# Fitting a minibinder to a thiol-disulfide oxidoreductase

The site on this thiol-disulfide oxidoreductase from Bacillales mixes greasy side chains, exposed backbone and charged groups. Covering the greasy parts means stripping water from their polar neighbors, which then need new partners. The challenge is to meet both demands with one 88-residue minibinder.

Target sequence: MKIRNPMPPLEGEEVILNEHKFERQIEGRLVLIYFWSISCKQCEGSLVKLNELKQIFRSKLNILTVHMPRAEKDKAMDPIKDKIENLAIPFPVFVDSELKISDAFQNQIVPAFYLFDQEGLLRFYKVGLMSTKQLEQKISRII

Starting binder: GSEDVERYLRLSRQAILHAAIAFAVILDDDATREELEAAVREMLENAEKLGVPEEVVDLIFLSGEDDDFPDELQQELNETIFEINRAL

Here is the predicted structure of the unmutated complex.
Amino acid sequence: MKIRNPMPPLEGEEVILNEHKFERQIEGRLVLIYFWSISCKQCEGSLVKLNELKQIFRSKLNILTVHMPRAEKDKAMDPIKDKIENLAIPFPVFVDSELKISDAFQNQIVPAFYLFDQEGLLRFYKVGLMSTKQLEQKISRII
Amino acid sequence: GSEDVERYLRLSRQAILHAAIAFAVILDDDATREELEAAVREMLENAEKLGVPEEVVDLIFLSGEDDDFPDELQQELNETIFEINRAL
Repeated sequence: MKIRNPMPPLEGEEVILNEHKFERQIEGRLVLIYFWSISCKQCEGSLVKLNELKQIFRSKLNILTVHMPRAEKDKAMDPIKDKIENLAIPFPVFVDSELKISDAFQNQIVPAFYLFDQEGLLRFYKVGLMSTKQLEQKISRII
Repeated sequence: GSEDVERYLRLSRQAILHAAIAFAVILDDDATREELEAAVREMLENAEKLGVPEEVVDLIFLSGEDDDFPDELQQELNETIFEINRAL
């Protein structure tokens, strides 16, 4: 993706776990899209840290996560559900087993972070780990 | 041959993953000095074997440590990482 591209549609055939956590009103809010995989141990730490970020920005920030498989074994639903429960993940999880969301974002690696502004335009993205401090600064510069 | 290509692809992914792991280990208060030094050394050795430019390795480190890392440079780094991954 390129800066100022519109956010690709997240709708489709994908399963959404924690759907009751999905805040469907995106207009007028910043949106952070976080790509992760069950086979990515380093991705787990960021999920906990994202909840802290949500508590700072609350209604100004909408956080959505996408489970992107790195191998066929990553597509099994029960392990994904167990991870969500065990880590008490408080965000919707789009299960992107057919890579439709990942392909629309042109995302190839987890972890990855995509930050969209209040108009739904991409303002920043990073492939790899990113600290809560870096995320907070990027969000504060846009709000 | 095909075995050599598979090994190259694996080492390229390992170089990128080791850069990410090194930043995670540096940020992890529980990591020992020996663990940090070993992770960095292994990453540098893998990057050298794969011909990853030293500038790219340096940028990956800086992007993880510098809170004011320029957004345009981050985007170029992201695209370079994807280009390396596609060559796998």

All structures and binding effects described here are computed, and none has been measured. Each variant is built on, and compared with, the best design so far, called the incumbent. Edits always refer to the binder.

## The binder's helices and the loop before helix 5

Problem: What happens with G64→D + F82→R, in helices 4 and 5?

Solution: Computed binding goes down. The edits replace a flexible glycine and an aromatic ring with charged residues. Neither the starting design nor this variant can be placed reliably on the target, so contacts offer no explanation.

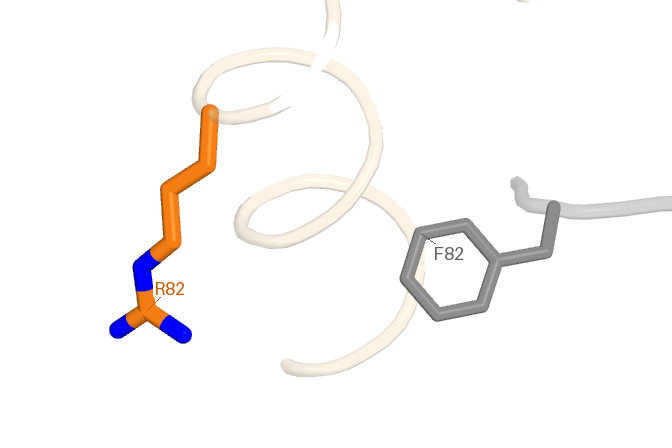
F82→R, with the old binder laid onto the new pose and no target residue near enough to draw; close-ups show old side chains in gray, new ones in orange and target residues in blue. Dashes in these pictures mark polar contacts in a single prediction; the text counts only contacts that most of the models share.

Problem: How does L17→P + I21→H + R86→D, in helices 2 and 5, compare?

Solution: The predicted effect is negative, and the placement stays uncertain. Proline lacks the amide hydrogen that a helix needs and may disturb helix 2, though its effect cannot be separated from the other edits.

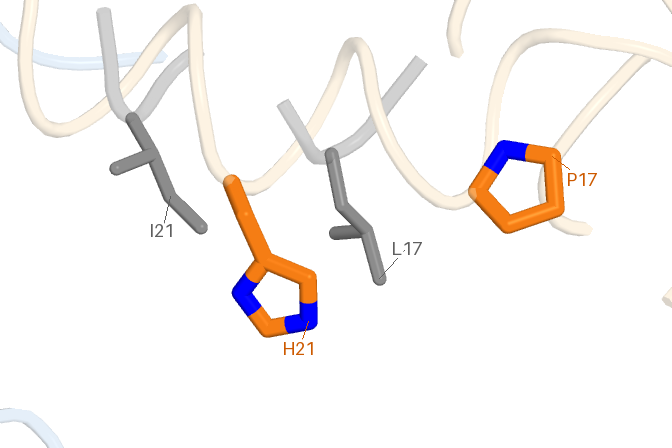
I21→H and L17→P, with the old binder laid onto the new pose and no target residue within drawing range.

Problem: What comes of A20→N + F82→L, in the same helices?

Solution: Computed binding is essentially unchanged, and there is still no trustworthy pose. Leucine keeps position 82 hydrophobic, which may make it a mild substitution. A tie leaves the incumbent in place.

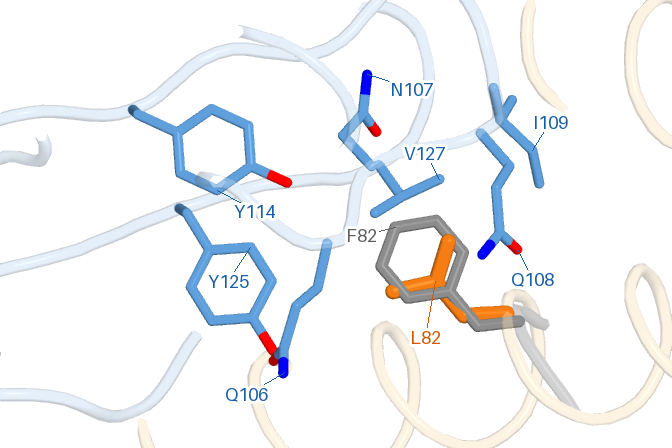
F82→L near target Q106 to I109, Y114, Y125 and V127.

Problem: What is the effect of D67→W + F82→W, in the loop and helix 5?

Solution: It is predicted to be negative. The variant loses a charge and gains two bulky indole rings, but with the docking unresolved, neither ring can be tied to a clash.

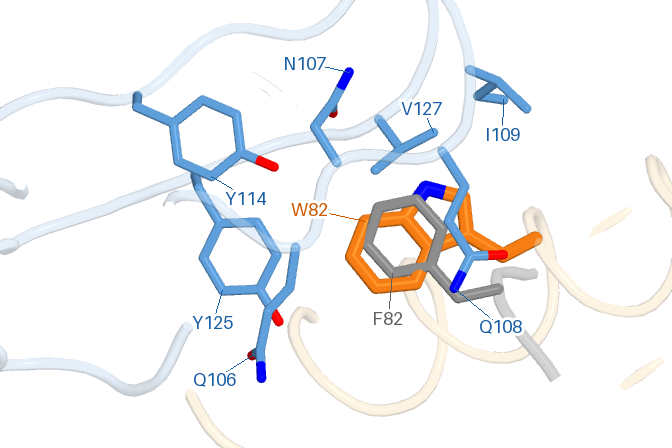
F82→W near target Q106 to I109, Y114, Y125 and V127.

Problem: How does D67→N + D71→E + E79→D fare in this region?

Solution: Computed binding falls. These conservative edits neutralize a loop acid, lengthen one helix 5 acid and shorten another. No dependable pose shows which of them matters.

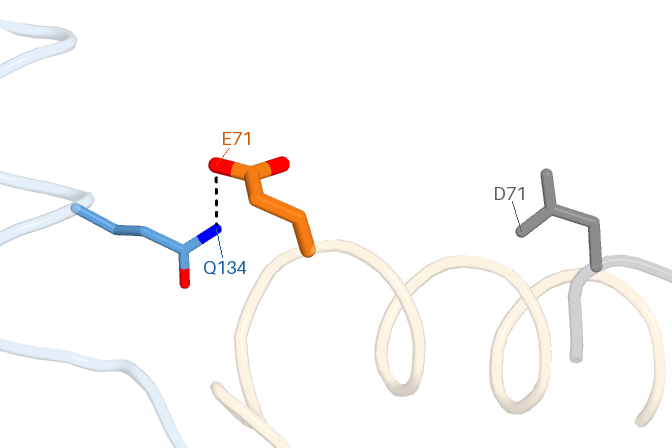
D71→E near target Q134, with the old binder laid onto the new pose.

Problem: What follows from F69→P + F82→Q, again in the loop and helix 5?

Solution: The predicted effect is negative. Two aromatic rings disappear and proline constrains the loop. Either change could be costly, but the binder's position remains too uncertain to say.

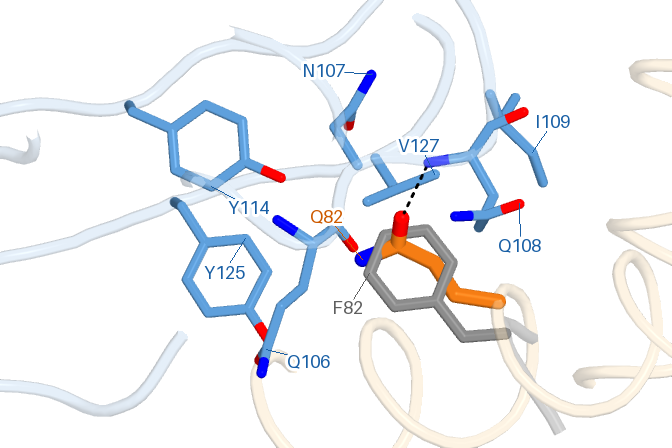
F82→Q near target Q106 to I109, Y114, Y125 and V127.

## Helix 5 and the target's strand

Problem: Where does D67→N + N78→L + R86→Y take the design?

Solution: Computed binding goes down. The loop loses a charge and helix 5 becomes greasier, yet the extra nonpolar surface yields no convincing complex.

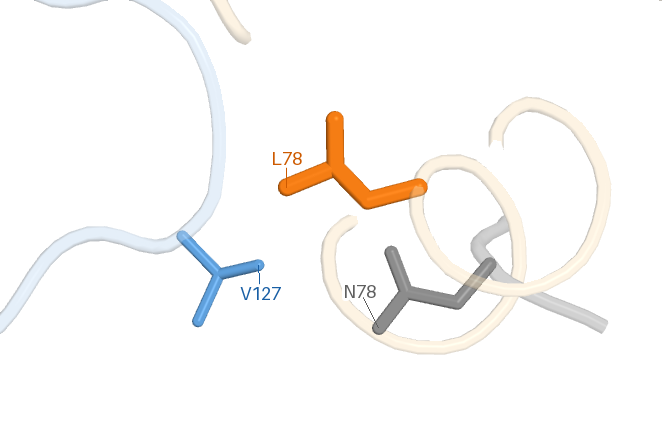
N78→L near target V127, with the old binder laid onto the new pose.

Problem: What about Q75→Y + N78→D + R86→Q, all in helix 5?

Solution: The predicted effect is negative. Aspartate keeps asparagine's shape while losing its side-chain hydrogen-bond donor, but there are no reliable contacts against which to judge that loss. The starting design remains the incumbent.

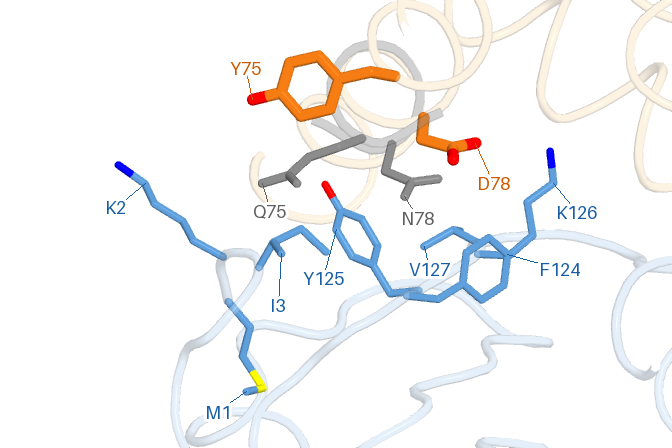
N78→D and Q75→Y near target M1 to I3 and F124 to V127.

Problem: What results from D28→N + R33→E + Q75→E, in a loop, helix 3 and helix 5?

Solution: Computed binding goes up, and a credible pose emerges. Binder E75 rests against target I3 and Y125, binder N28 only grazes target S131, and binder E33 has no consistent partner. The net charge becomes more negative, which may suit a site rich in lysine, although no single edit can take the credit. All three pass into the new incumbent.

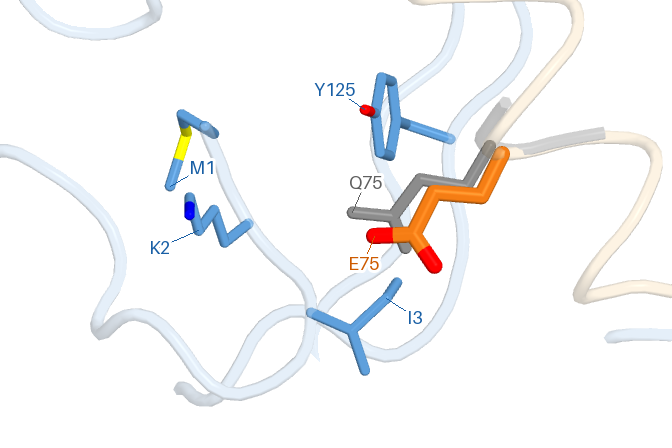
Q75→E beside target M1, K2, I3 and Y125.

## The loops and the target's basic helices

Problem: How does the design respond to D67→E + E83→A, in the loop before helix 5 and in that helix?

Solution: The predicted effect is strongly negative, and the pose becomes unreliable. In the incumbent, binder D67 lies against target K133 and forms a salt bridge with it, while binder E83 makes no lasting contact. Glutamate keeps the charge but reaches farther, so geometry may matter here. Losing the charge at 83 could also contribute.

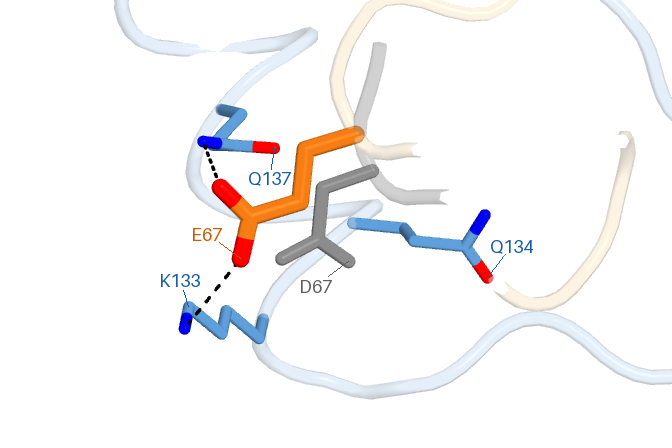
D67→E near target K133, Q134 and Q137.

Problem: What does F69→L + D71→A + N78→L do to that loop and helix?

Solution: Computed binding drops sharply, with no well-defined complex left. In the incumbent, binder F69 only brushes target K138, but binder D71 touches target F124 and forms salt bridges with K138 and R141. Binder N78 nestles against target Y125, K126 and V127, hydrogen-bonding to the backbone of Y125 and V127.

Alanine and leucine side chains cannot supply these polar bonds, which probably explains much of the loss. Every variant replacing N78 so far has lowered computed binding, though always alongside other edits.

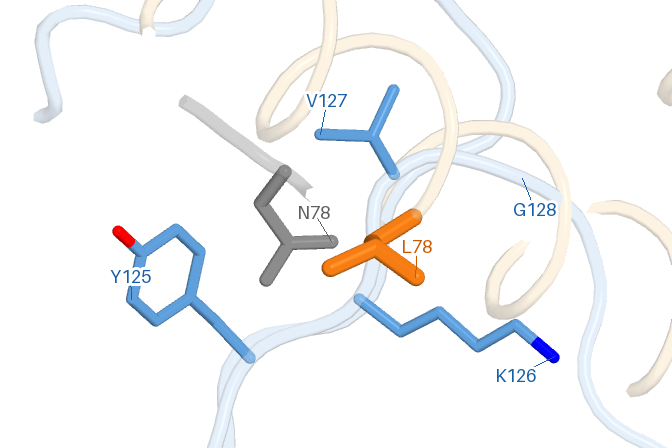
N78→L near target Y125 to G128, with the variant laid onto the earlier design's pose.

Problem: What is the outcome of N28→D + E42→K, in the loop after helix 2 and in helix 3?

Solution: The predicted effect is strongly positive. Binder position 28 regains its original aspartate, trading a glancing contact with target S131 for a salt bridge to target K41. Binder position 42 stays clear of the target before and after.

The binder also settles differently. Its H18 leaves target I109 to lie against G128 and hydrogen-bond to the backbone of L129. Its I21 gains contact with target Q42, while its A22 and V25 lose target Q42 and L129, respectively. The salt bridge plausibly anchors this arrangement, but an indirect effect of E42→K cannot be excluded. Both edits are kept in the new incumbent.

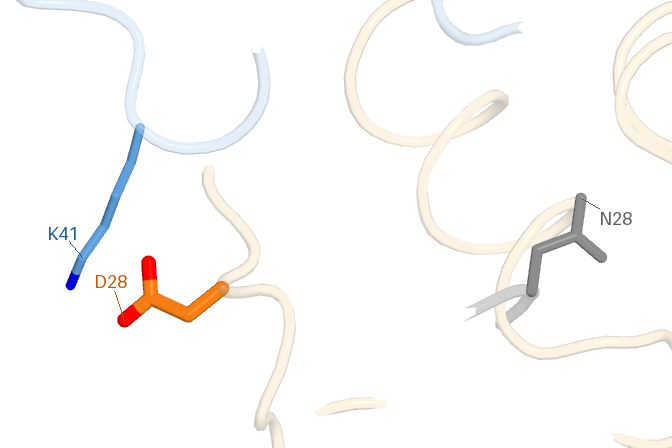
N28→D beside target K41, with the old binder laid onto the new pose.

## The contact face of helices 2 and 5 and its rim

Problem: How does H18→S + Q74→E + F82→D, spanning both helices, perform?

Solution: Computed binding goes far down, and the docking turns uncertain. Binder H18 has the new backbone bond to target L129, binder Q74 leans on target F124 and K126, and binder F82 covers target N107, Q108, I109 and V127. Serine may be too short to replace histidine, and aspartate would put a charge against nonpolar I109 and V127. Both are plausible causes, and Q74→E is not tested alone.

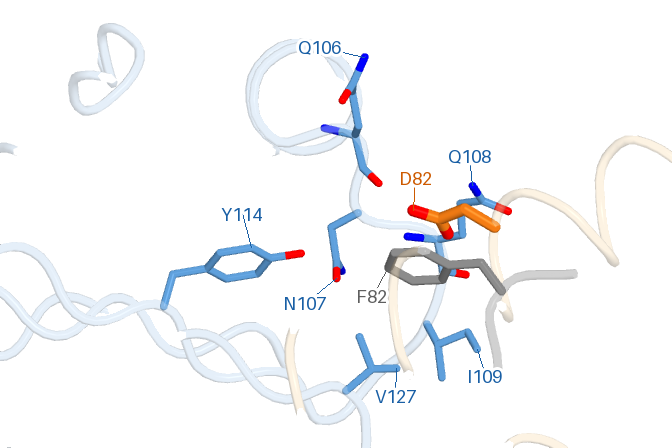
F82→D near target Q106 to I109, Y114 and V127, with the variant laid onto the earlier design's pose.

Problem: What happens with L27→H + E75→R + R86→L, in a loop and helix 5?

Solution: A large negative effect is predicted, with no reliable placement. In the incumbent, binder E75 touches target I3 and Y125 and hydrogen-bonds to the backbone of I3. Arginine cannot stand in as an acceptor there, and leucine cannot reproduce binder R86's hydrogen bond to target Q108. Binder L27 bonds to target Q42 through its own backbone, so the role of its side chain is less clear.

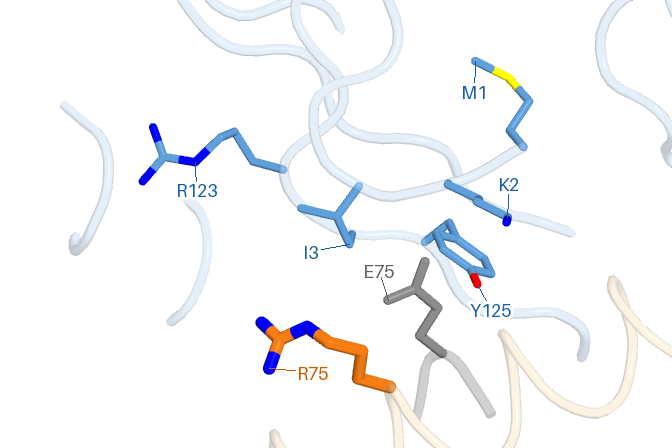
E75→R near target M1, K2, I3, R123 and Y125.

Problem: What comes of D4→N + A24→P, in helix 1 and the loop after helix 2?

Solution: Computed binding falls steeply. Neither original residue holds a contact with the target; afterward, binder N4 skims target E98 and binder P24 still has no partner. The binder shifts, however. Its H18 returns to target I109 and loses the backbone bond to L129, while its I21 loses target Q42 and L129. Proline may reshape the loop and displace helix 2, an inference that the paired edits leave open.

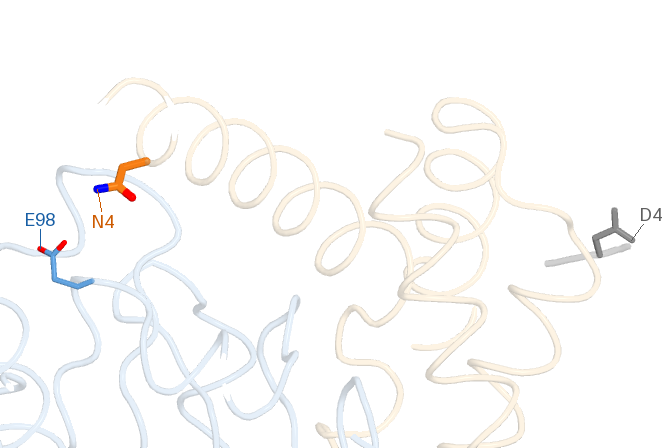
D4→N near target E98, with the old binder laid onto the new pose.

Problem: What is the effect of F69→Q + Q74→S, in helix 5 and the loop before it?

Solution: It is predicted to be strongly negative, and the pose is no longer dependable. Serine probably cannot reach target F124 and K126 as binder Q74 does. Binder F69 hydrogen-bonds to target K138 through its backbone, which glutamine also has, so any role for the ring may lie in holding the loop's shape.

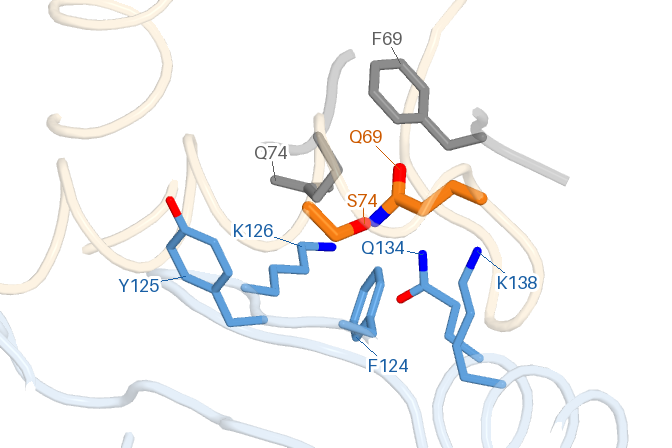
Q74→S and F69→Q near target F124 to K126, Q134 and K138, with the variant laid onto the earlier design's pose.

## The whole interface

The best design is the incumbent formed by N28→D + E42→K. It differs from the start by R33→E + E42→K + Q75→E, with far higher computed binding and a confidently modelled interface.

Final binder: GSEDVERYLRLSRQAILHAAIAFAVILDDDATEEELEAAVRKMLENAEKLGVPEEVVDLIFLSGEDDDFPDELQEELNETIFEINRAL

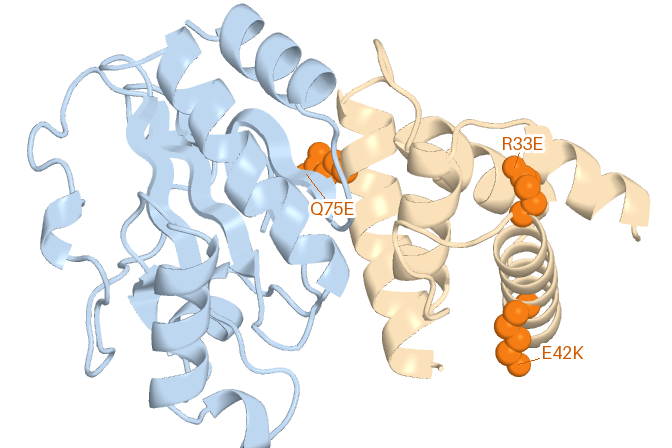
The final complex, with the target in pale blue, the binder in pale orange and side chains that differ from the start as orange spheres.

The predictions favor acids facing the target's basic residues: binder D28, D67, D68 and D71 pair with target K41, K133, R141 and K138, respectively. Along the target's strand they favor polar side chains of suitable reach. Binder N78 bonds to the backbone of target Y125 and V127, binder Q74 lies over target F124 and K126, and binder E79 bonds to target Y125. Nearby, binder E75 bonds to the backbone of target I3.

Nonpolar cover comes from binder F82 over target I109 and V127, and from binder I21 over target P111, G128 and L129. Binder H18 and R86 add hydrogen bonds to target L129 and Q108, while the backbone of binder L27, S63 and F69 supplies others.

Because edits always come in groups, the cautions are provisional. The predictions favor keeping these acids and backbone-binding groups, and avoiding a charge at binder position 82, shorter side chains at 18 and 74, and proline in or just after helix 2.